# Side-chain swaps in a minibinder against a galectin

A tryptophan, set in a helical stretch near the start of the chain, was the most distinctive residue of the site examined here. It belonged to the target, a galectin from Unidentata, whose intended partner was a minibinder of 82 residues.

Target sequence: MDPVLGSALIDPWTRFHAKPMNGLVATDFVLMHGDTVQVKGRISPDAKDFVVHLGRDRDNLILHFNARFDYQTDENTILNTIVCNSLQDSVWGKEQRITDFPFEQGAKVQLSFIFLSAEIKVKLAEGHEFTFPNRLGLKTISYIKVEGDFRIRALKFL

Starting binder sequence: MERRVISIEVDSEEDVEDALEQLLELFPDYNGLPAKNVKLRKSESGNTYRLELTYGDGDDDDDDSSRNLRIREQAKEALRSQ

All structures and outcomes below were computed rather than measured, with each design judged at its predicted interface. Every design made one swap in the template, meaning the best binder up to that point, and was compared with it. The first template was the starting binder, which the model could not place reliably on the target.

## Aspartate 29 to glutamine

Changing aspartate 29 to glutamine in a binder loop was predicted to be neutral. The swap removed a negative charge while keeping the side chain polar. Neither version had a dependable position on the galectin, so there were no contacts to compare, and the template stayed as it was.

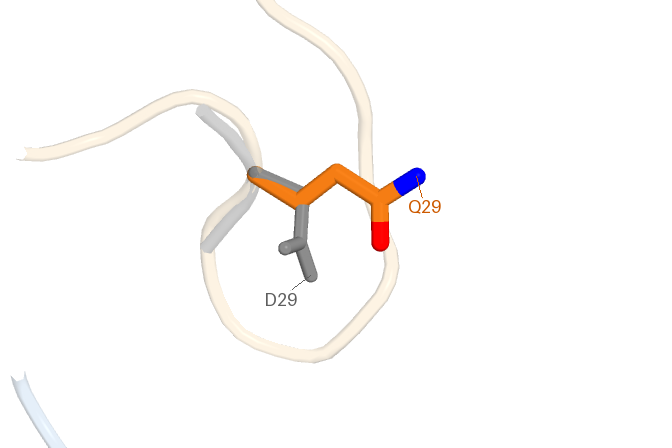
Aspartate 29 to glutamine, with the old binder overlaid on the new pose, the old side chain gray and the new one orange; target residues, blue in close-ups, are too distant to appear here. In every panel, a dashed line is a polar contact in that particular model; the text counts only contacts that most of the models share.

## Serine 7 to leucine

On the binder's first strand, the swap of serine 7 to leucine was predicted to impair binding. A small hydroxyl group gave way to a bulkier hydrocarbon, but docking was uncertain before and after, leaving the loss unexplained. Ser7 was kept.

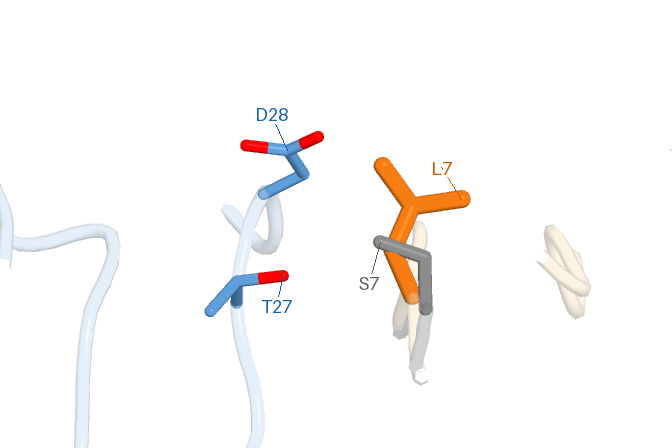
Serine 7 to leucine, with the old binder overlaid on the new pose and the target's Thr27 and Asp28 drawn.

## Glutamine 22 to histidine

Predicted affinity was about the same after changing glutamine 22 to histidine in the binder's first helix. Histidine offered a small, polar aromatic ring in place of an amide. The binder still found no settled orientation, and the swap was not carried forward.

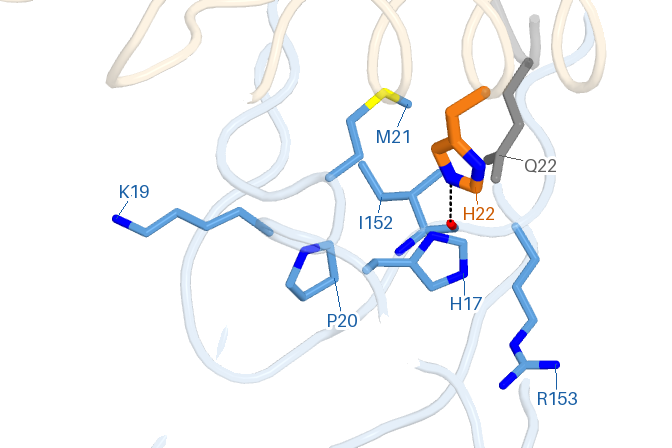
Glutamine 22 to histidine, shown with target residues including His17, Pro20, Met21 and Ile152.

## Arginine 4 to glutamate

Swapping arginine 4 to glutamate on the first strand gave a poorer predicted binder. Reversing the charge made an already acidic binder more negative, which may have been unfavorable, although no particular repulsion could be identified without a trustworthy complex. The template retained Arg4.

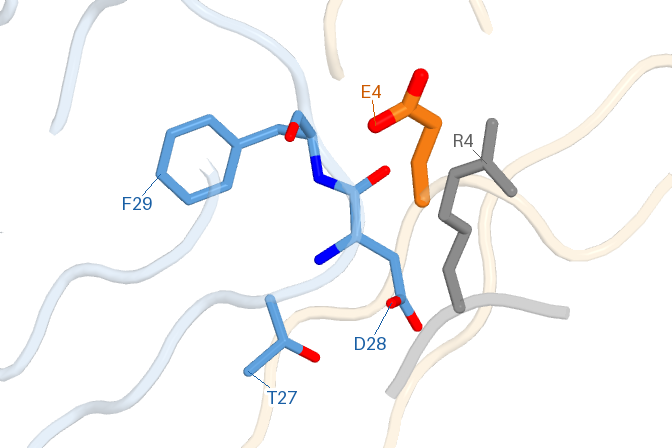
Arginine 4 to glutamate, shown with Thr27, Asp28 and Phe29 of the target.

## Valine 5 to asparagine

With valine 5 to asparagine, the design was about as likely to bind as the template, by the model. This position on the binder's first strand went from a branched hydrocarbon to a polar amide. Placement on the target remained unresolved, and the swap was set aside.

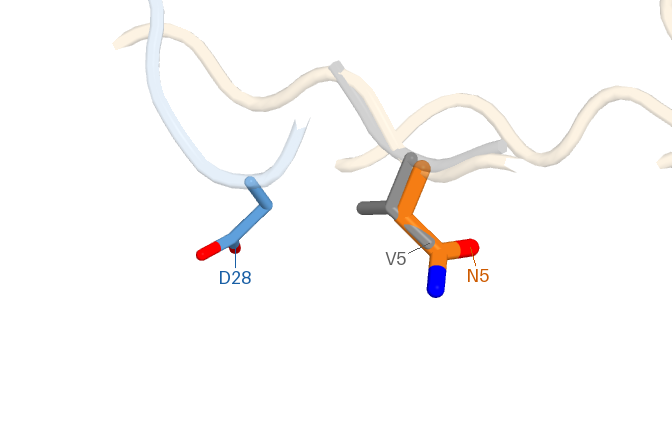
Valine 5 to asparagine near the target's Asp28, with the old binder superimposed on the new pose.

## Leucine 23 to lysine

The swap of leucine 23 to lysine, in the binder's first helix, was predicted to be deleterious. No reliable contacts were available for either version. Leucine often helps a helix pack against the rest of its own fold, so a charge here might have disturbed the binder itself. Leu23 stayed.

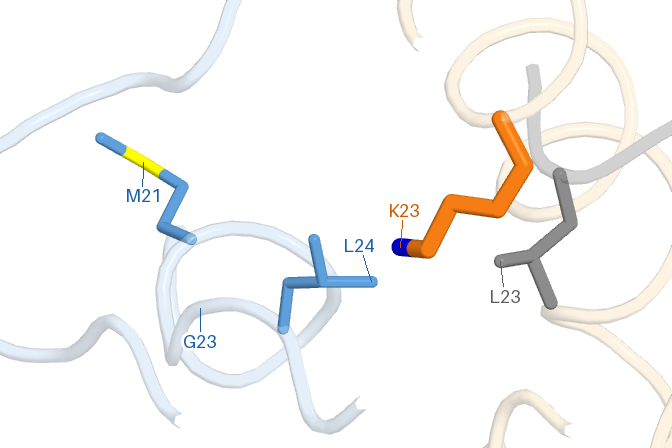
Leucine 23 to lysine, shown with the target's Met21, Gly23 and Leu24.

## Leucine 23 to isoleucine

Changing leucine 23 to isoleucine left predicted binding essentially unchanged, and the template stood. Taken with the lysine result, this suggested that the position tolerated a new hydrophobic shape more readily than a charge. The inference rested on chemistry alone, since the docking was still uncertain.

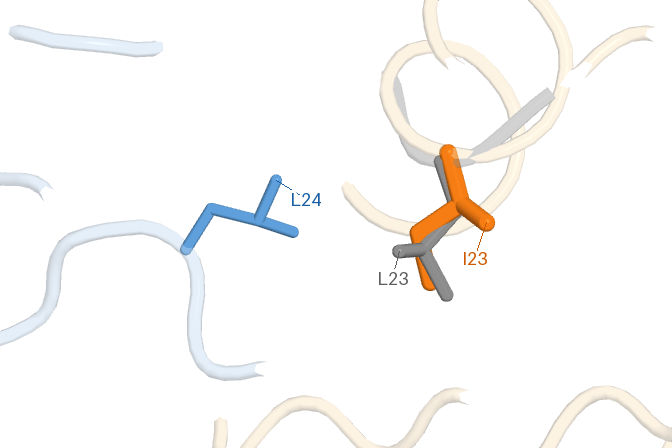
Leucine 23 to isoleucine near the target's Leu24, with the old binder overlaid on the new pose.

## Glutamine 22 to phenylalanine

In the first helix, glutamine 22 to phenylalanine was predicted to improve binding. Whereas the glutamine version had no dependable placement, the binder's Phe22 nestled against Trp13, Phe16 and Ile152 of the target.

Those aromatic and aliphatic side chains formed a hydrophobic patch, which a nonpolar ring could plausibly cover without burying any polar atoms. That reading also fitted the lack of gain from the smaller, more polar histidine. The Phe22 design became the template.

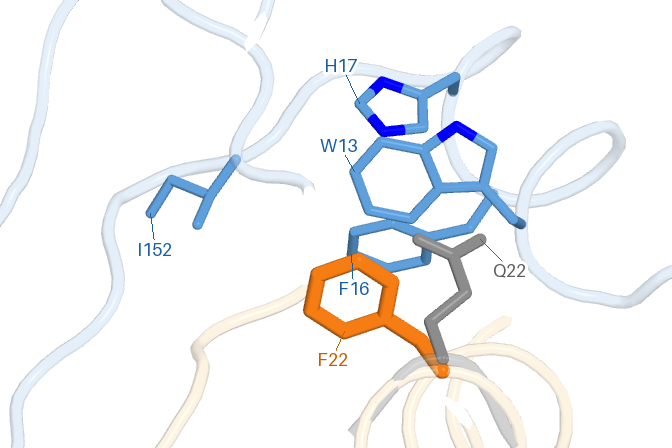
Glutamine 22 to phenylalanine with the target's Trp13, Phe16, His17 and Ile152, the old binder being superimposed on the new pose.

## Arginine 4 to valine

Predicted affinity was much higher after swapping arginine 4 to valine on the first strand. Both side chains lay against the target's Phe29, so the position kept its partner. New contacts appeared elsewhere: the binder's Arg3 rested against target Asp28, and its Tyr30 formed a hydrogen bond to the backbone of target Leu155.

Valine branches at its beta carbon, favors strands and presents a compact nonpolar surface to an aromatic ring. It may therefore have seated this strand better than a long, charged side chain could, which was also consistent with the earlier glutamate result. Val4 joined Phe22 in the template.

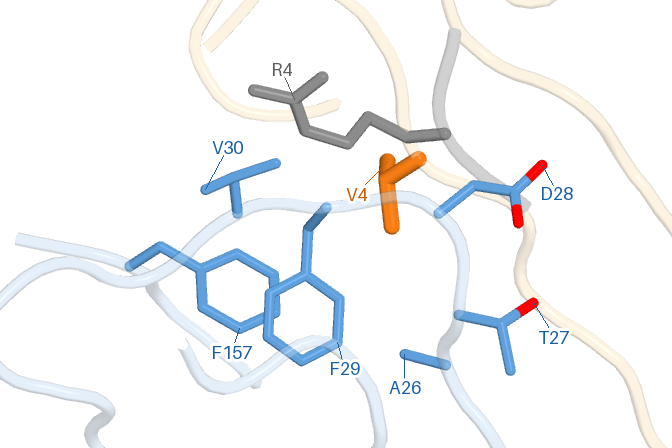
Arginine 4 to valine, shown with the target's Ala26 through Val30 and Phe157.

## Glutamate 9 to tyrosine

Farther along the same strand, glutamate 9 to tyrosine was predicted to be neutral. Either residue leaned on the target's Asn22, and the binder's Ile6 gained a contact with target Ala26 without any net benefit. A polar neighbor such as asparagine probably offered the ring little hydrophobic surface to cover. Glu9 was retained.

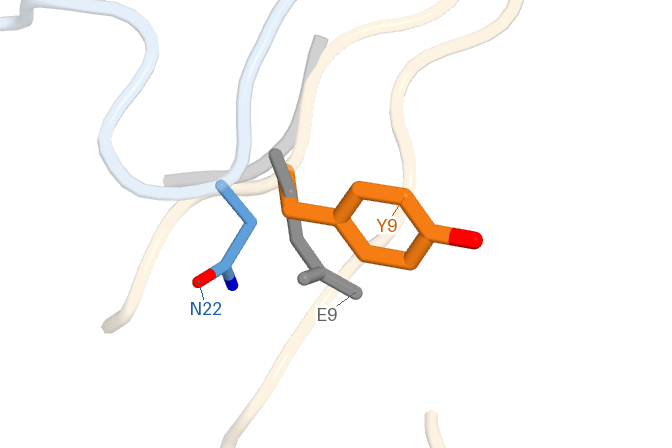
Glutamate 9 to tyrosine beside Asn22 of the target.

## Phenylalanine 22 to tyrosine

The swap of phenylalanine 22 to tyrosine made the design far less likely to bind, by the model. In the template, Phe22 sat against the target's Pro12, Trp13 and Phe16, whereas Tyr22 touched target Met21 instead. The binder's Glu25 lost both its contact with target Pro12 and its salt bridge to target Arg15, and binder Tyr30 lost its hydrogen bond to the target's Leu155 backbone.

Tyrosine differs from phenylalanine only by a hydroxyl, but burying that group without a partner is costly. This probably drove the ring off the hydrophobic patch and disturbed other contacts with it. Phe22 remained.

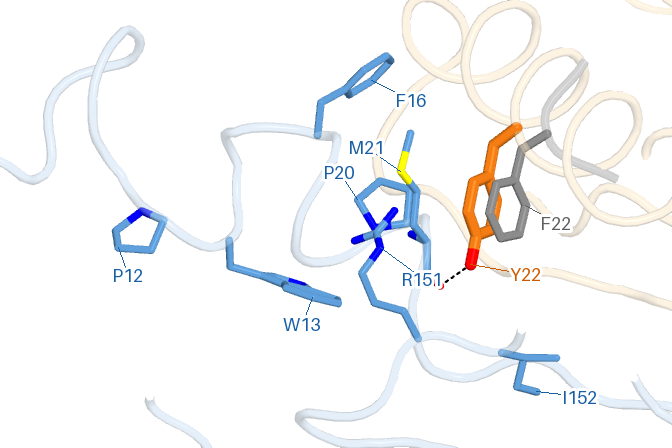
Phenylalanine 22 to tyrosine among target residues including Pro12, Trp13, Phe16 and Met21.

## Proline 28 to asparagine

Changing proline 28 to asparagine in a binder loop lowered predicted affinity. Neither residue touched the target consistently. Nearby, binder Leu26 gained a contact with target Ile152, while binder Glu25 lost its contact with target Pro12. Proline restricts the backbone, so its removal may have loosened the loop following the helix, though the contacts did not establish this. Pro28 was kept.

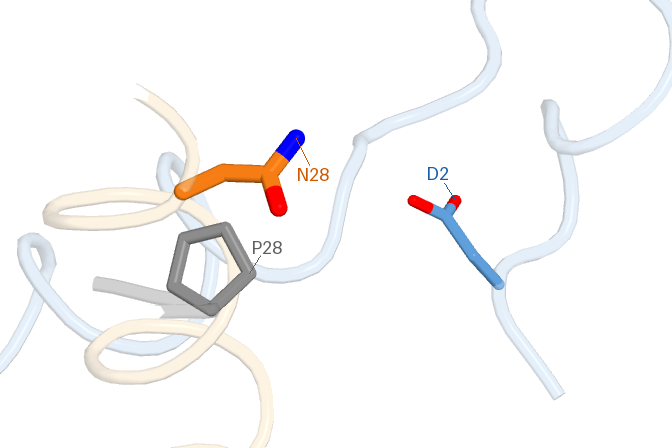
Proline 28 to asparagine, shown with the target's Asp2.

## Tyrosine 30 to arginine

In the same loop, tyrosine 30 to arginine was predicted to impair binding severely. The binder's Tyr30 had lain against the target's Leu155 and Phe157 while hydrogen bonding to the Leu155 backbone. With arginine, the model could no longer dock the binder with confidence.

Arginine can donate hydrogen bonds, but its flexible, charged chain was apparently no substitute for a flat ring carrying a fixed hydroxyl. The template held on to Tyr30.

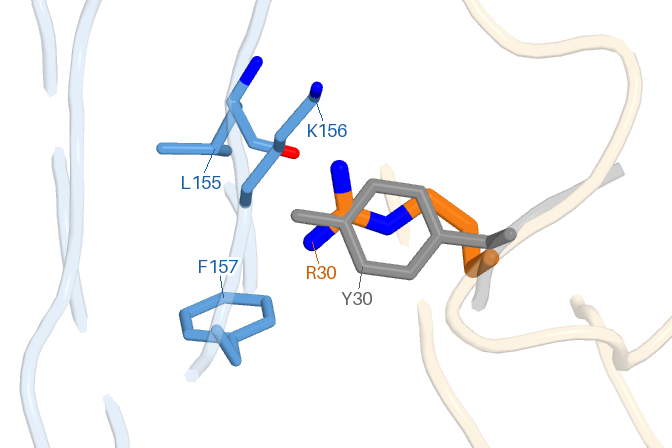
Tyrosine 30 to arginine, with the variant overlaid on the earlier design's pose beside the target's Leu155, Lys156 and Phe157.

## Valine 5 to phenylalanine

Swapping valine 5 to phenylalanine produced a much poorer predicted binder. The position kept its backbone hydrogen bond with target Thr27 and its contact with target Asp28, but the binder shifted as a whole. Its Ile8 now met target Met21, and its Tyr30 met target Phe29. Meanwhile, binder Arg3 lost its packing and salt bridge with Asp28, and binder Phe22 parted from target Trp13.

The large ring seemed to fit only by displacing the binder, and the new contacts did not appear to make up for those lost. The swap was discarded.

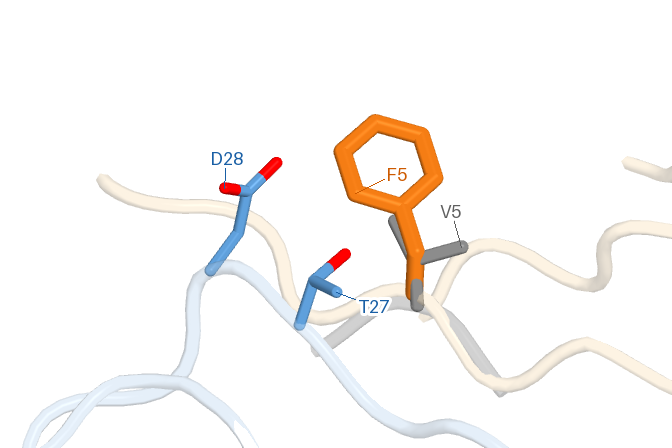
Valine 5 to phenylalanine beside the target's Thr27 and Asp28.

## Aspartate 11 to tyrosine

Aspartate 11 to tyrosine, in the loop after the binder's first strand, was predicted to be deleterious. Aspartate had only grazed target Asn22, while tyrosine lay against target Pro20 and Met21. A close approach between like charges, binder Arg50 and target Arg58, also disappeared. These changes looked favorable, so the contacts did not explain the result. Asp11 stayed.

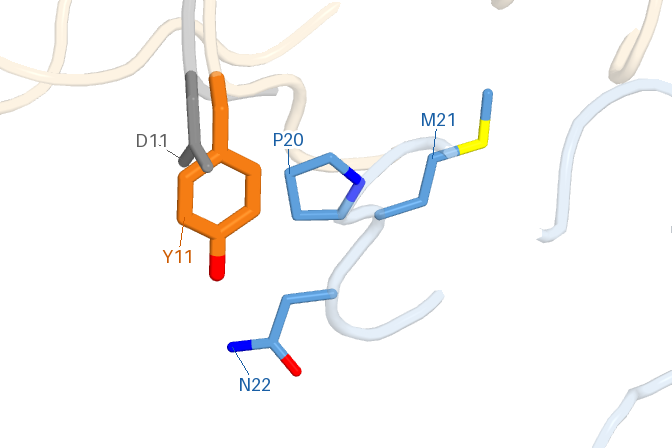
Aspartate 11 to tyrosine, shown with Pro20, Met21 and Asn22 of the target.

## Valine 5 to threonine

On the first strand, valine 5 to threonine was predicted to be beneficial. Threonine preserved the backbone hydrogen bond with target Thr27 and the packing against target Asp28, and added a hydrogen bond to Asp28. Elsewhere, binder Ile6 gained a contact with target Ala26, as did binder Asp18 with target Ala18.

Threonine has nearly the shape of valine, with a hydroxyl in place of one methyl, so it probably satisfied the acidic neighbor without the displacement seen with phenylalanine. Asparagine was also polar but lacked the strand-favoring beta branch, and it had been tried before the binder had a settled placement. Thr5 was carried forward.

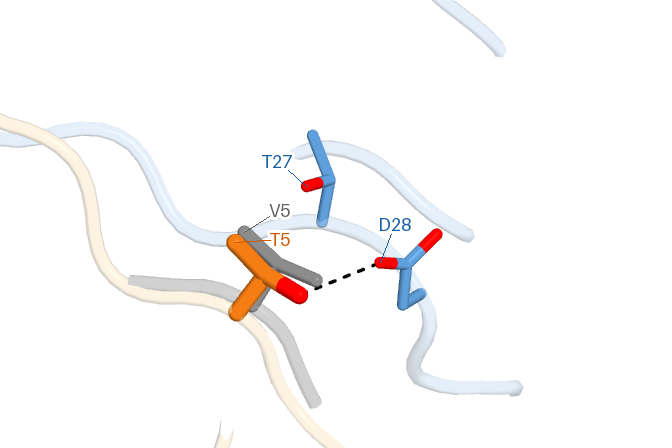
Valine 5 to threonine beside the target's Thr27 and Asp28.

## The resulting binder

The best design overall combined glutamine 22 to phenylalanine, arginine 4 to valine and valine 5 to threonine. Its predicted affinity was far higher than that of the starting binder, and its interface was modelled with confidence.

Final binder sequence: MERVTISIEVDSEEDVEDALEFLLELFPDYNGLPAKNVKLRKSESGNTYRLELTYGDGDDDDDDSSRNLRIREQAKEALRSQ

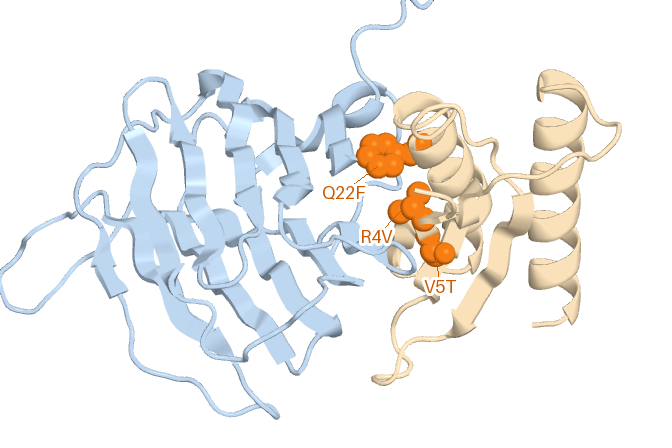
The whole final complex, with the target pale blue, the binder pale orange and the side chains that differ from the start as orange spheres.

## What the predictions favored

The predictions favored a binder that paired a strand with the target's own. Binder Thr5, Ser7 and Glu9 made backbone hydrogen bonds with target Thr27, Val25 and Met21, respectively. Compact, beta-branched side chains suited the start of this strand: a nonpolar one at position 4, facing target Phe29, and a hydroxyl-bearing one at position 5, facing target Asp28.

Aromatic anchors appeared to carry much of the remaining interface. Binder position 22 did best with a nonpolar ring, which in the final complex covered target Pro12, Trp13, Phe16 and Pro20. Position 30 favored tyrosine, which lay against target Leu155 and Phe157 and hydrogen bonded to the Leu155 backbone. Salt bridges from binder Glu25 to target Arg15 and from binder Glu44 to target Arg58 accompanied these anchors, although no swap tested them directly.

The predictions argued against a hydroxyl on the ring at binder position 22, a bulky ring at 5 and arginine at 30. They also disfavored charge at 4 or 23, leucine at 7, tyrosine at 11 and asparagine in place of Pro28. Extra contacts alone did not ensure better predicted binding, and the model favored side chains that matched their target neighbors while leaving the strand pairing and the aromatic anchors in place.